Designing a nanobody against an XRE family transcriptional regulator

The target is an XRE family transcriptional regulator from Pseudomonadota, or possibly one domain of it: MTILAPPQVRMARAALGISVRELAKTSGVAESTILRFETGRGGILAANLDKVQTTLEEAGVVFLPADAGGGPGVRLAK

The binder is a nanobody of 118 residues, which starts as: QVQLVQSGGGLVQAGGSLRLSCAASVRDAVVYRMGWYRQAPGKQRELVADIFRNGRTNYADSGKGRFTISRDNAKNTVYLQMNRLKPEDTAVYYCHASYFSSGGGEAWGQGTQVTVSS

This is the structural model for those sequences.
């Protein structure tokens, strides 16, 4: 299970074209919690991060870990 | 801004097969899940099967092993293949889509009658 870095959530939202509010509604995680995590202003409980990650993956986001060639990223499933 | 148009359905003898189709017309929305529900007279509407944008599927026990949900991305269409139909499968079948929205987005098809005679 990949542990998401804060910028990966924002990258995923941009790839899908959705807002923090829309992600919050669908994932069941409070908008303020997601926003604080994305901006590095606060942590997130593991259970809530899992909900956010699952929602984004179900919508077709693939999270890429950092490797020798670059930092963490995202791509869209086919 | 999601419209769902269903086709398929009708009358079939027990043991027969039907394929239901649901075509989506999408404007300014991001659909992440599509599926099928059914409602028999006097019964609650129940999930039959769904499929997520990433391909993950779920099936209700009542149709497991007999029903298959699939998606044609090029046609923006989902299909429910129903094999070995039983009289208890008789119901109105509704296509459903979930999409991202601040208020919780969903759309329903018009419904199609499936009748399985013994």

Residues are numbered sequentially along each chain, without an antibody numbering scheme. All the structures and binding effects here are computed predictions, and none has been measured.

The site lies mostly on helices, in two stretches of the target. One runs from Leu16 to Thr26 and mixes hydrophobic side chains with the charged Arg21, Glu22 and Lys25. The other runs from Thr55 to Gly60 and includes the acidic Glu57 and Glu58. In the starting model, the nanobody's second binding loop, CDR2, lies around the target's Glu58, while CDR1 and CDR3 each reach both stretches. Each design is made from the running best and compared with it, beginning with the starting sequence.

The first design puts lysine in place of Phe100, a CDR3 residue whose ring rests against the target's Leu16, Ile18, Glu22, Thr26, Thr55 and Ala59. The replacement is predicted to weaken binding greatly. No reliable bound arrangement emerges, so there are no new contacts to inspect. A flexible, charged chain is probably a poor substitute for a ring on this largely uncharged patch, even with the target's Glu22 nearby.

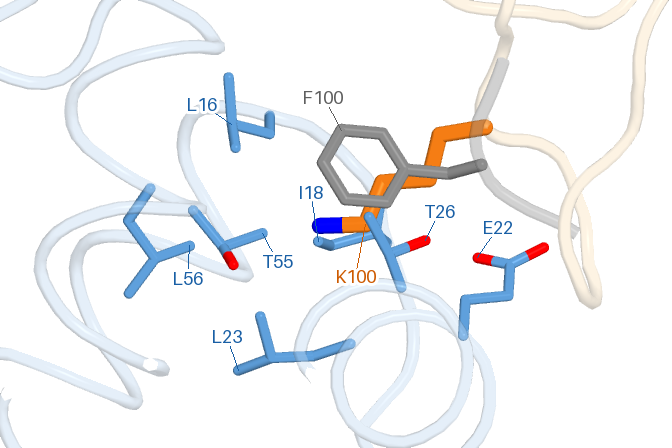
Lysine in place of Phe100 is overlaid on the earlier pose near target residues including Leu16, Ile18 and Thr26, with the old side chain gray, the new one orange and the target's residues blue. These views use one predicted model apiece and draw its polar contacts as dashes; the text goes by what most predictions agree on, which may be fewer bonds.

The next design has glycine in place of Ser102 and alanine in place of Gly104, both in CDR3. The serine lies against the target's Arg21, and the original glycine only grazes its Lys25. Together the replacements are expected to hurt badly. The nanobody can no longer be placed with confidence. Moving a glycine may change which shapes the loop can adopt, though neither replacement can be blamed individually.

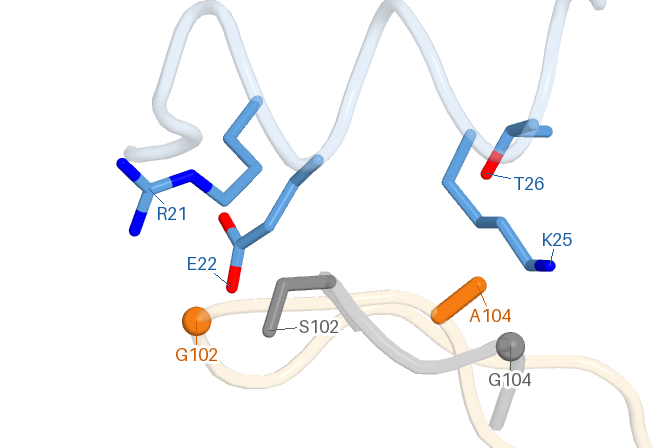
Glycine in place of Ser102 and alanine in place of Gly104 are overlaid on the earlier pose beside the target's Arg21, Glu22, Lys25 and Thr26.

In CDR2, lysine goes in place of Arg56, which forms a salt bridge with the target's Glu58. This is predicted to improve binding, and the design becomes the running best, carrying Lys56 forward. Lysine makes the same salt bridge, so the contacts alone do not explain the gain. Its compact charged tip may fit beside the glutamate more easily than arginine's broad one.

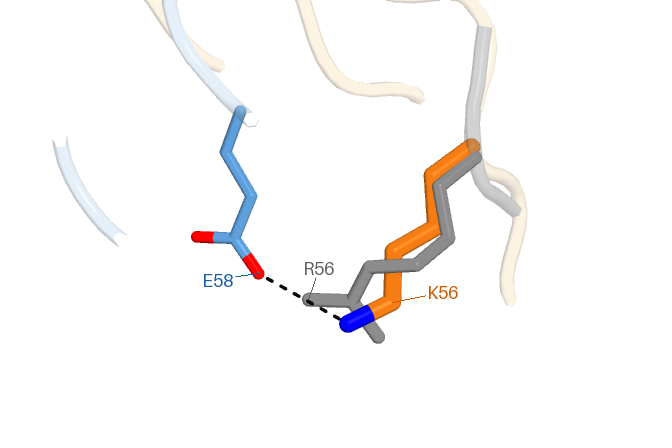
Lysine in place of Arg56 is shown with the target's Glu58.

Arginine is then tried in place of Ser101, a CDR3 residue that just brushes the target's Glu22 and Lys25. The replacement is predicted to impair binding, so the serine stays. Arginine makes only the same marginal contacts and gains no salt bridge. It may be adding bulk and positive charge near the target's Lys25 with nothing in return.

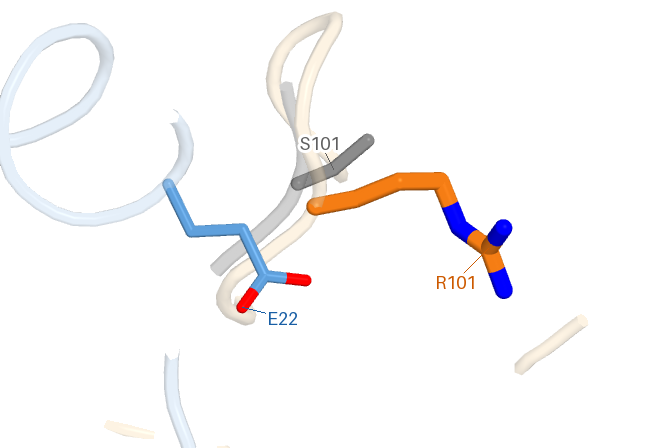
Arginine in place of Ser101 appears beside the target's Glu22.

Another design puts asparagine in place of Arg53 in CDR2. The arginine leans on the target's Ala59 and shares a backbone hydrogen bond with its Glu58. Predicted binding is about unchanged, and the running best keeps arginine. Asparagine preserves both contacts and adds a hydrogen bond to the backbone of the target's Ala59. A bond between two backbones needs no particular side chain, which may explain the tolerance.

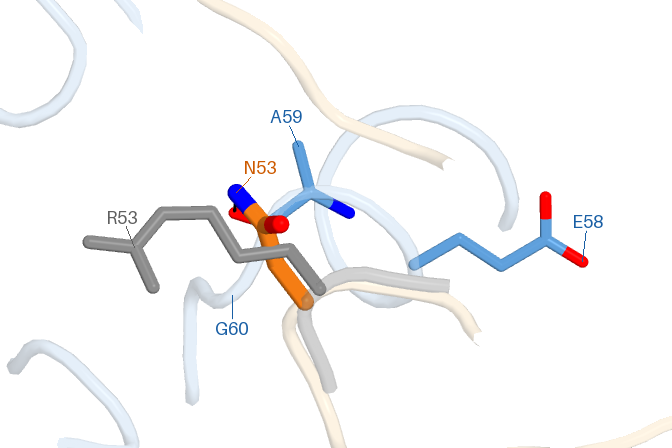
Asparagine in place of Arg53 is shown with the target's Glu58, Ala59 and Gly60.

Next comes leucine in place of Phe100, whose ring spans the target from Leu16 and Ile18 to Thr55 and Ala59. This is predicted to diminish binding sharply. The model gives no trustworthy placement for the nanobody. Hydrophobic character alone appears insufficient here, perhaps because a smaller, branched side chain cannot cover the surface that a flat ring does.

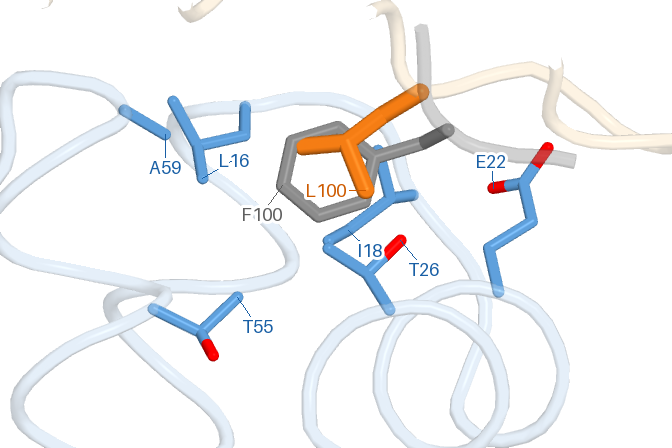
Leucine in place of Phe100 appears among the target's Leu16, Ile18, Glu22, Thr26, Thr55 and Ala59.

The following design pairs leucine in place of Tyr32, in CDR1, with phenylalanine in place of Ser102. The tyrosine touches the target's Thr26 and Ala59, and the serine its Arg21. The pair is expected to hurt and is not kept. Leucine retains the target's Ala59 but trades Thr26 for Glu58, while the new phenylalanine stays against Arg21. Elsewhere, the binder's Arg53 gains a hydrogen bond to the target's Ala59 backbone, and Phe100 loses touch with the target's Leu16. Poorer packing around the target's Thr26 could be responsible, but the two replacements cannot be separated.

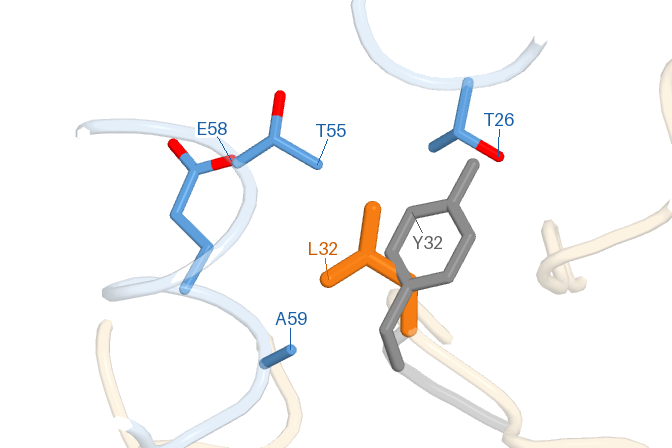
Leucine in place of Tyr32 is shown with the target's Thr26, Thr55, Glu58 and Ala59.

Back in CDR2, leucine goes in place of Phe52, which lies against the target's Glu58. The replacement is predicted to impair binding severely. Leucine still touches that glutamate, and the binder's Arg53 gains a hydrogen bond to the target's Ala59 backbone, but Lys56 loses its salt bridge. The ring may help hold the glutamate where the binder's lysine can reach it.

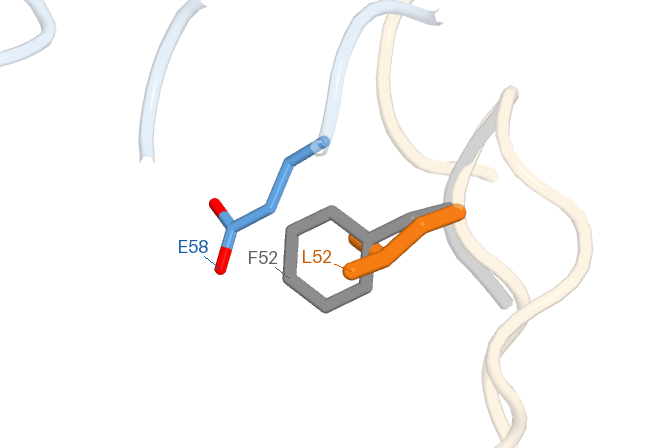
Leucine in place of Phe52 appears next to the target's Glu58.

Lysine is also tried in place of Phe52, the same ring beside the target's Glu58. This is predicted to weaken binding, though less than leucine does. Lysine touches the glutamate without making a salt bridge of its own, and the binder's Phe100 slips away from the target's Leu16. A long, positive side chain may partly suit this acidic neighbor while still lacking the ring's broad, rigid face.

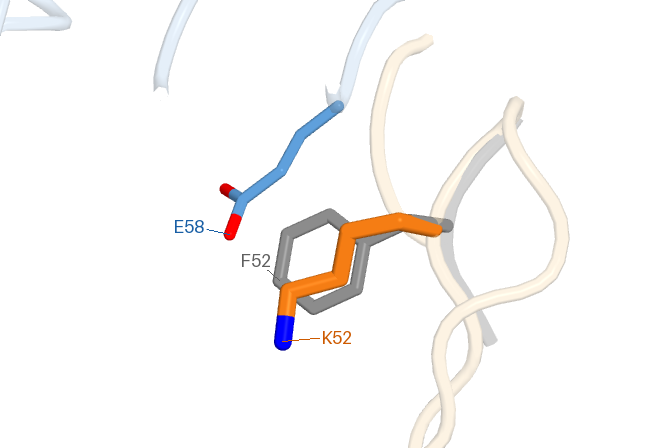
Lysine in place of Phe52 is shown with the target's Glu58.

The next design has phenylalanine in place of Arg53 and histidine in place of Asn54. Both original residues make backbone hydrogen bonds with the target's Glu58. The arginine also touches the target's Ala59, while the asparagine nestles against its Glu57 and Glu58 and hydrogen bonds to the Glu57 backbone. The combination is expected to hurt a great deal, and no dependable bound structure results. Since position 53 tolerates asparagine, the loss of Asn54 is a tempting explanation, but a bulky ring at 53 could also be at fault.

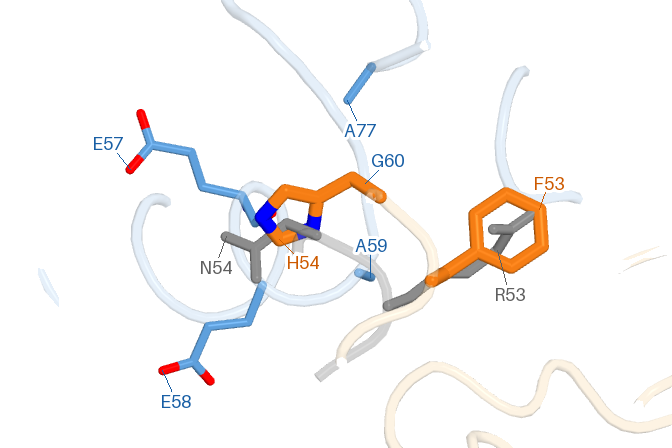
Phenylalanine in place of Arg53 and histidine in place of Asn54 appear with the target's Glu57, Glu58, Ala59, Gly60 and Ala77.

Arginine in place of Tyr32 is then combined with tyrosine in place of Ser102. The old tyrosine rests on the target's Thr26 and Ala59, and the serine on its Arg21. This design is predicted to diminish binding greatly. Arginine keeps the old contacts and adds a salt bridge to the target's Glu58, the new tyrosine reaches the target's Arg21 and Glu22, and the binder's Lys56 now also presses against Glu58. These added contacts do not explain the loss. One possibility is that drawing arginine's charge out of water costs more than its salt bridge repays.

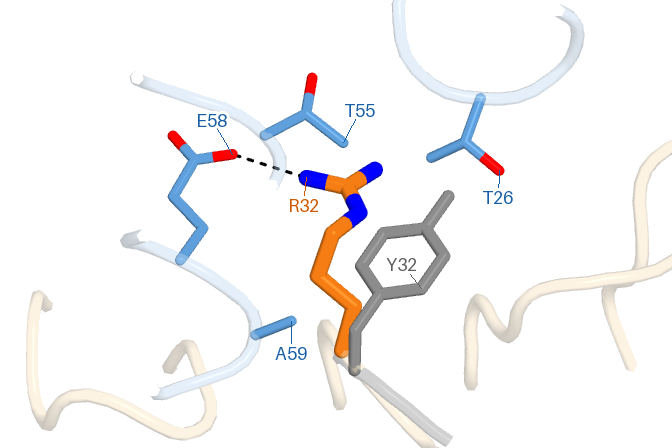
Arginine in place of Tyr32 is shown among the target's Thr26, Thr55, Glu58 and Ala59.

In CDR3, glutamate goes in place of Ser102 and lysine in place of Gly103. The serine contacts the target's Arg21, and the glycine scarcely reaches its Lys25. The pair is predicted to boost binding, so Glu102 and Lys103 join Lys56 in the running best. The new residues make much the same contacts as the old, and the binder's Phe100 no longer rests on the target's Leu16. Glutamate may be attracted to the target's Arg21, although no salt bridge appears, and replacing a glycine may steady the loop. Either or both could account for the gain.

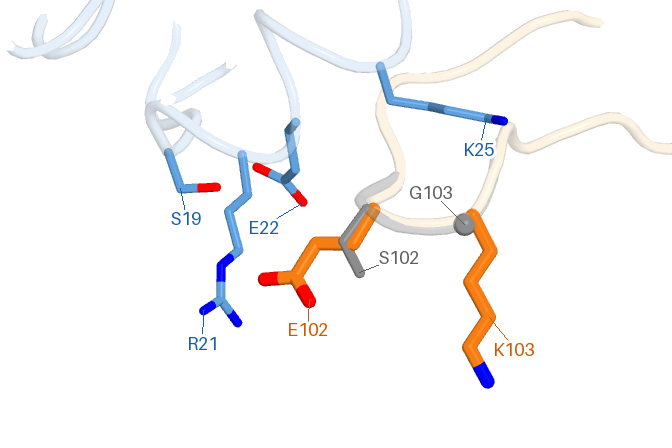
Glutamate in place of Ser102 and lysine in place of Gly103 appear with the target's Ser19, Arg21, Glu22 and Lys25.

The following design has arginine in place of Tyr32 and isoleucine in place of Phe100. Both old rings touch the target's Thr26 and Ala59, and the phenylalanine also covers its Ile18, Glu22 and Thr55. Together the replacements are predicted to weaken binding drastically. Arginine again pairs with the target's Glu58, but isoleucine falls short of its Thr55 and Ala59, and the binder's Asn54 loses its backbone hydrogen bond with Glu58. The binder's Val30 and Glu102 gain contacts with the target's Leu16 and Glu22, respectively, apparently too little to compensate. Both replacements are plausible culprits.

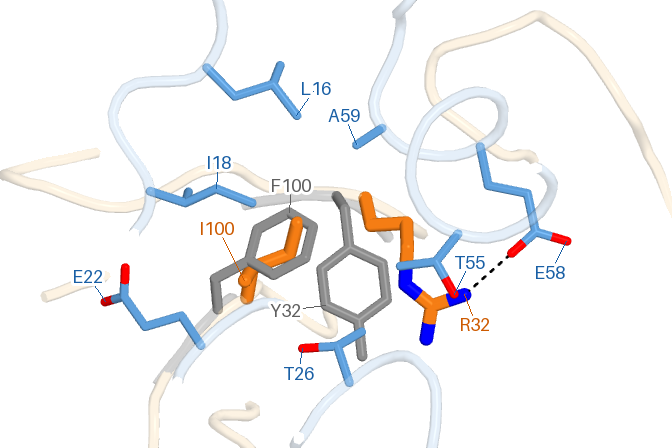
Arginine in place of Tyr32 and isoleucine in place of Phe100 are shown with target residues including Ile18, Thr26, Thr55, Glu58 and Ala59.

Tyrosine is next tried in place of Phe52, against the target's Glu58. It is expected to make little difference, and phenylalanine stays. Tyrosine keeps the same contact, with no new hydrogen bond from its hydroxyl. Set beside the leucine and lysine designs, this suggests that the aromatic ring is what matters here.

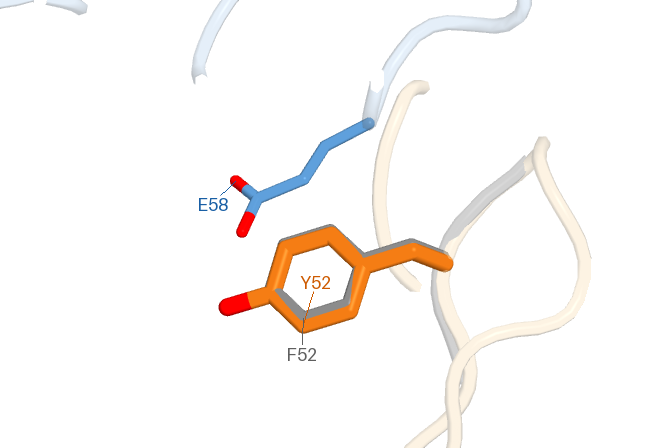
Tyrosine in place of Phe52 appears beside the target's Glu58.

Another design puts tryptophan in place of Phe100, which sits among the target's Ile18, Glu22, Thr26, Thr55 and Ala59. The replacement is predicted to impair binding heavily. Tryptophan keeps these contacts, reaches the target's Leu16 and hydrogen bonds to its Thr26. However, the binder's Val30 comes away from the target's Ile18, and Glu102 from the target's Arg21. The larger ring may fit only by displacing the surrounding loops.

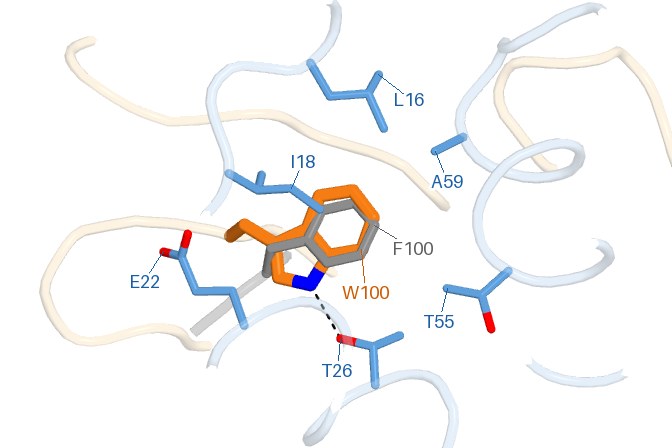
Tryptophan in place of Phe100 is shown with the target's Leu16, Ile18, Glu22, Thr26, Thr55 and Ala59.

Arginine then goes in place of Lys103, which only skims the target's Lys25. Predicted binding stays about level, and the running best retains lysine. Arginine's contact is just as faint, so this peripheral position probably does little to distinguish two long, positive side chains.

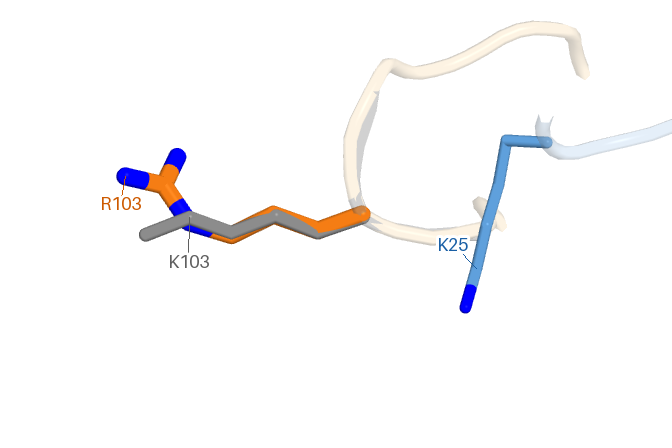
Arginine in place of Lys103 appears near the target's Lys25.

Aspartate is tried in place of Phe100, the ring lying between the target's Ile18, Glu22 and Thr26 and its Thr55 and Ala59. This is expected to hurt severely. No convincing bound arrangement is found. A short, negative side chain would probably leave the patch uncovered and could repel the target's Glu22.

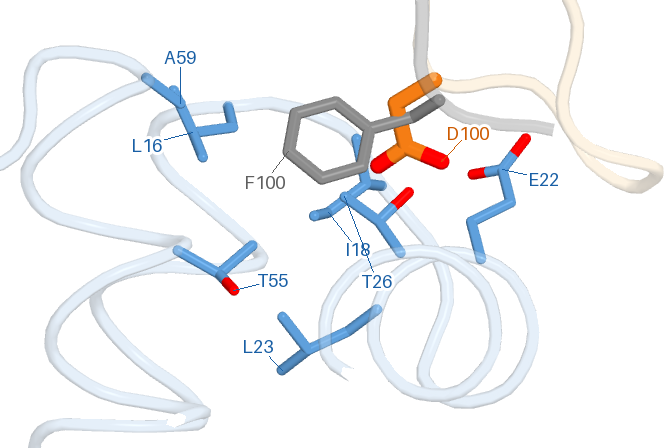
Aspartate in place of Phe100 is overlaid on the earlier pose near target residues including Ile18, Glu22, Thr26, Thr55 and Ala59.

The best design overall has lysine in place of Arg56, glutamate in place of Ser102 and lysine in place of Gly103: QVQLVQSGGGLVQAGGSLRLSCAASVRDAVVYRMGWYRQAPGKQRELVADIFRNGKTNYADSGKGRFTISRDNAKNTVYLQMNRLKPEDTAVYYCHASYFSEKGGEAWGQGTQVTVSS

Together these replacements are predicted to strengthen binding greatly over the start, with moderate confidence in the modelled interface.

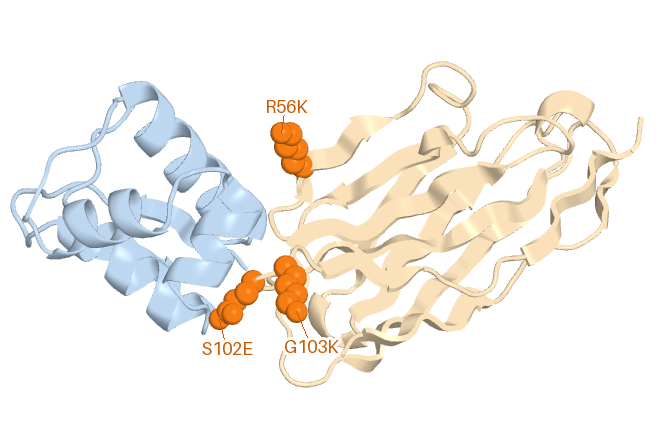
The whole final complex shows the target in pale blue and the binder in pale orange, with side chains that differ from the start as orange spheres.

The predictions favor a binder that spans the site with phenylalanine at position 100, where charged, aliphatic and larger aromatic alternatives all fare much worse. They also favor keeping Tyr32 against the target's Thr26 and Ala59, though it is only ever replaced alongside another residue. The binder's Val30, on the target's Ile18, is untested.

Around the target's Glu58, the favored CDR2 has phenylalanine or tyrosine at 52, arginine or asparagine at 53, and lysine at 56 for the salt bridge. Asn54 and its hydrogen bonds seem best left alone. At the edge of CDR3, the predictions favor glutamate at 102 together with lysine or arginine at 103, and disfavor arginine at 101 or the pairing of glycine at 102 with alanine at 104. They also argue against giving up the well-fitting rings at 32 and 100 merely to gain contacts, since designs with an extra salt bridge or hydrogen bond there are still predicted to bind far more weakly.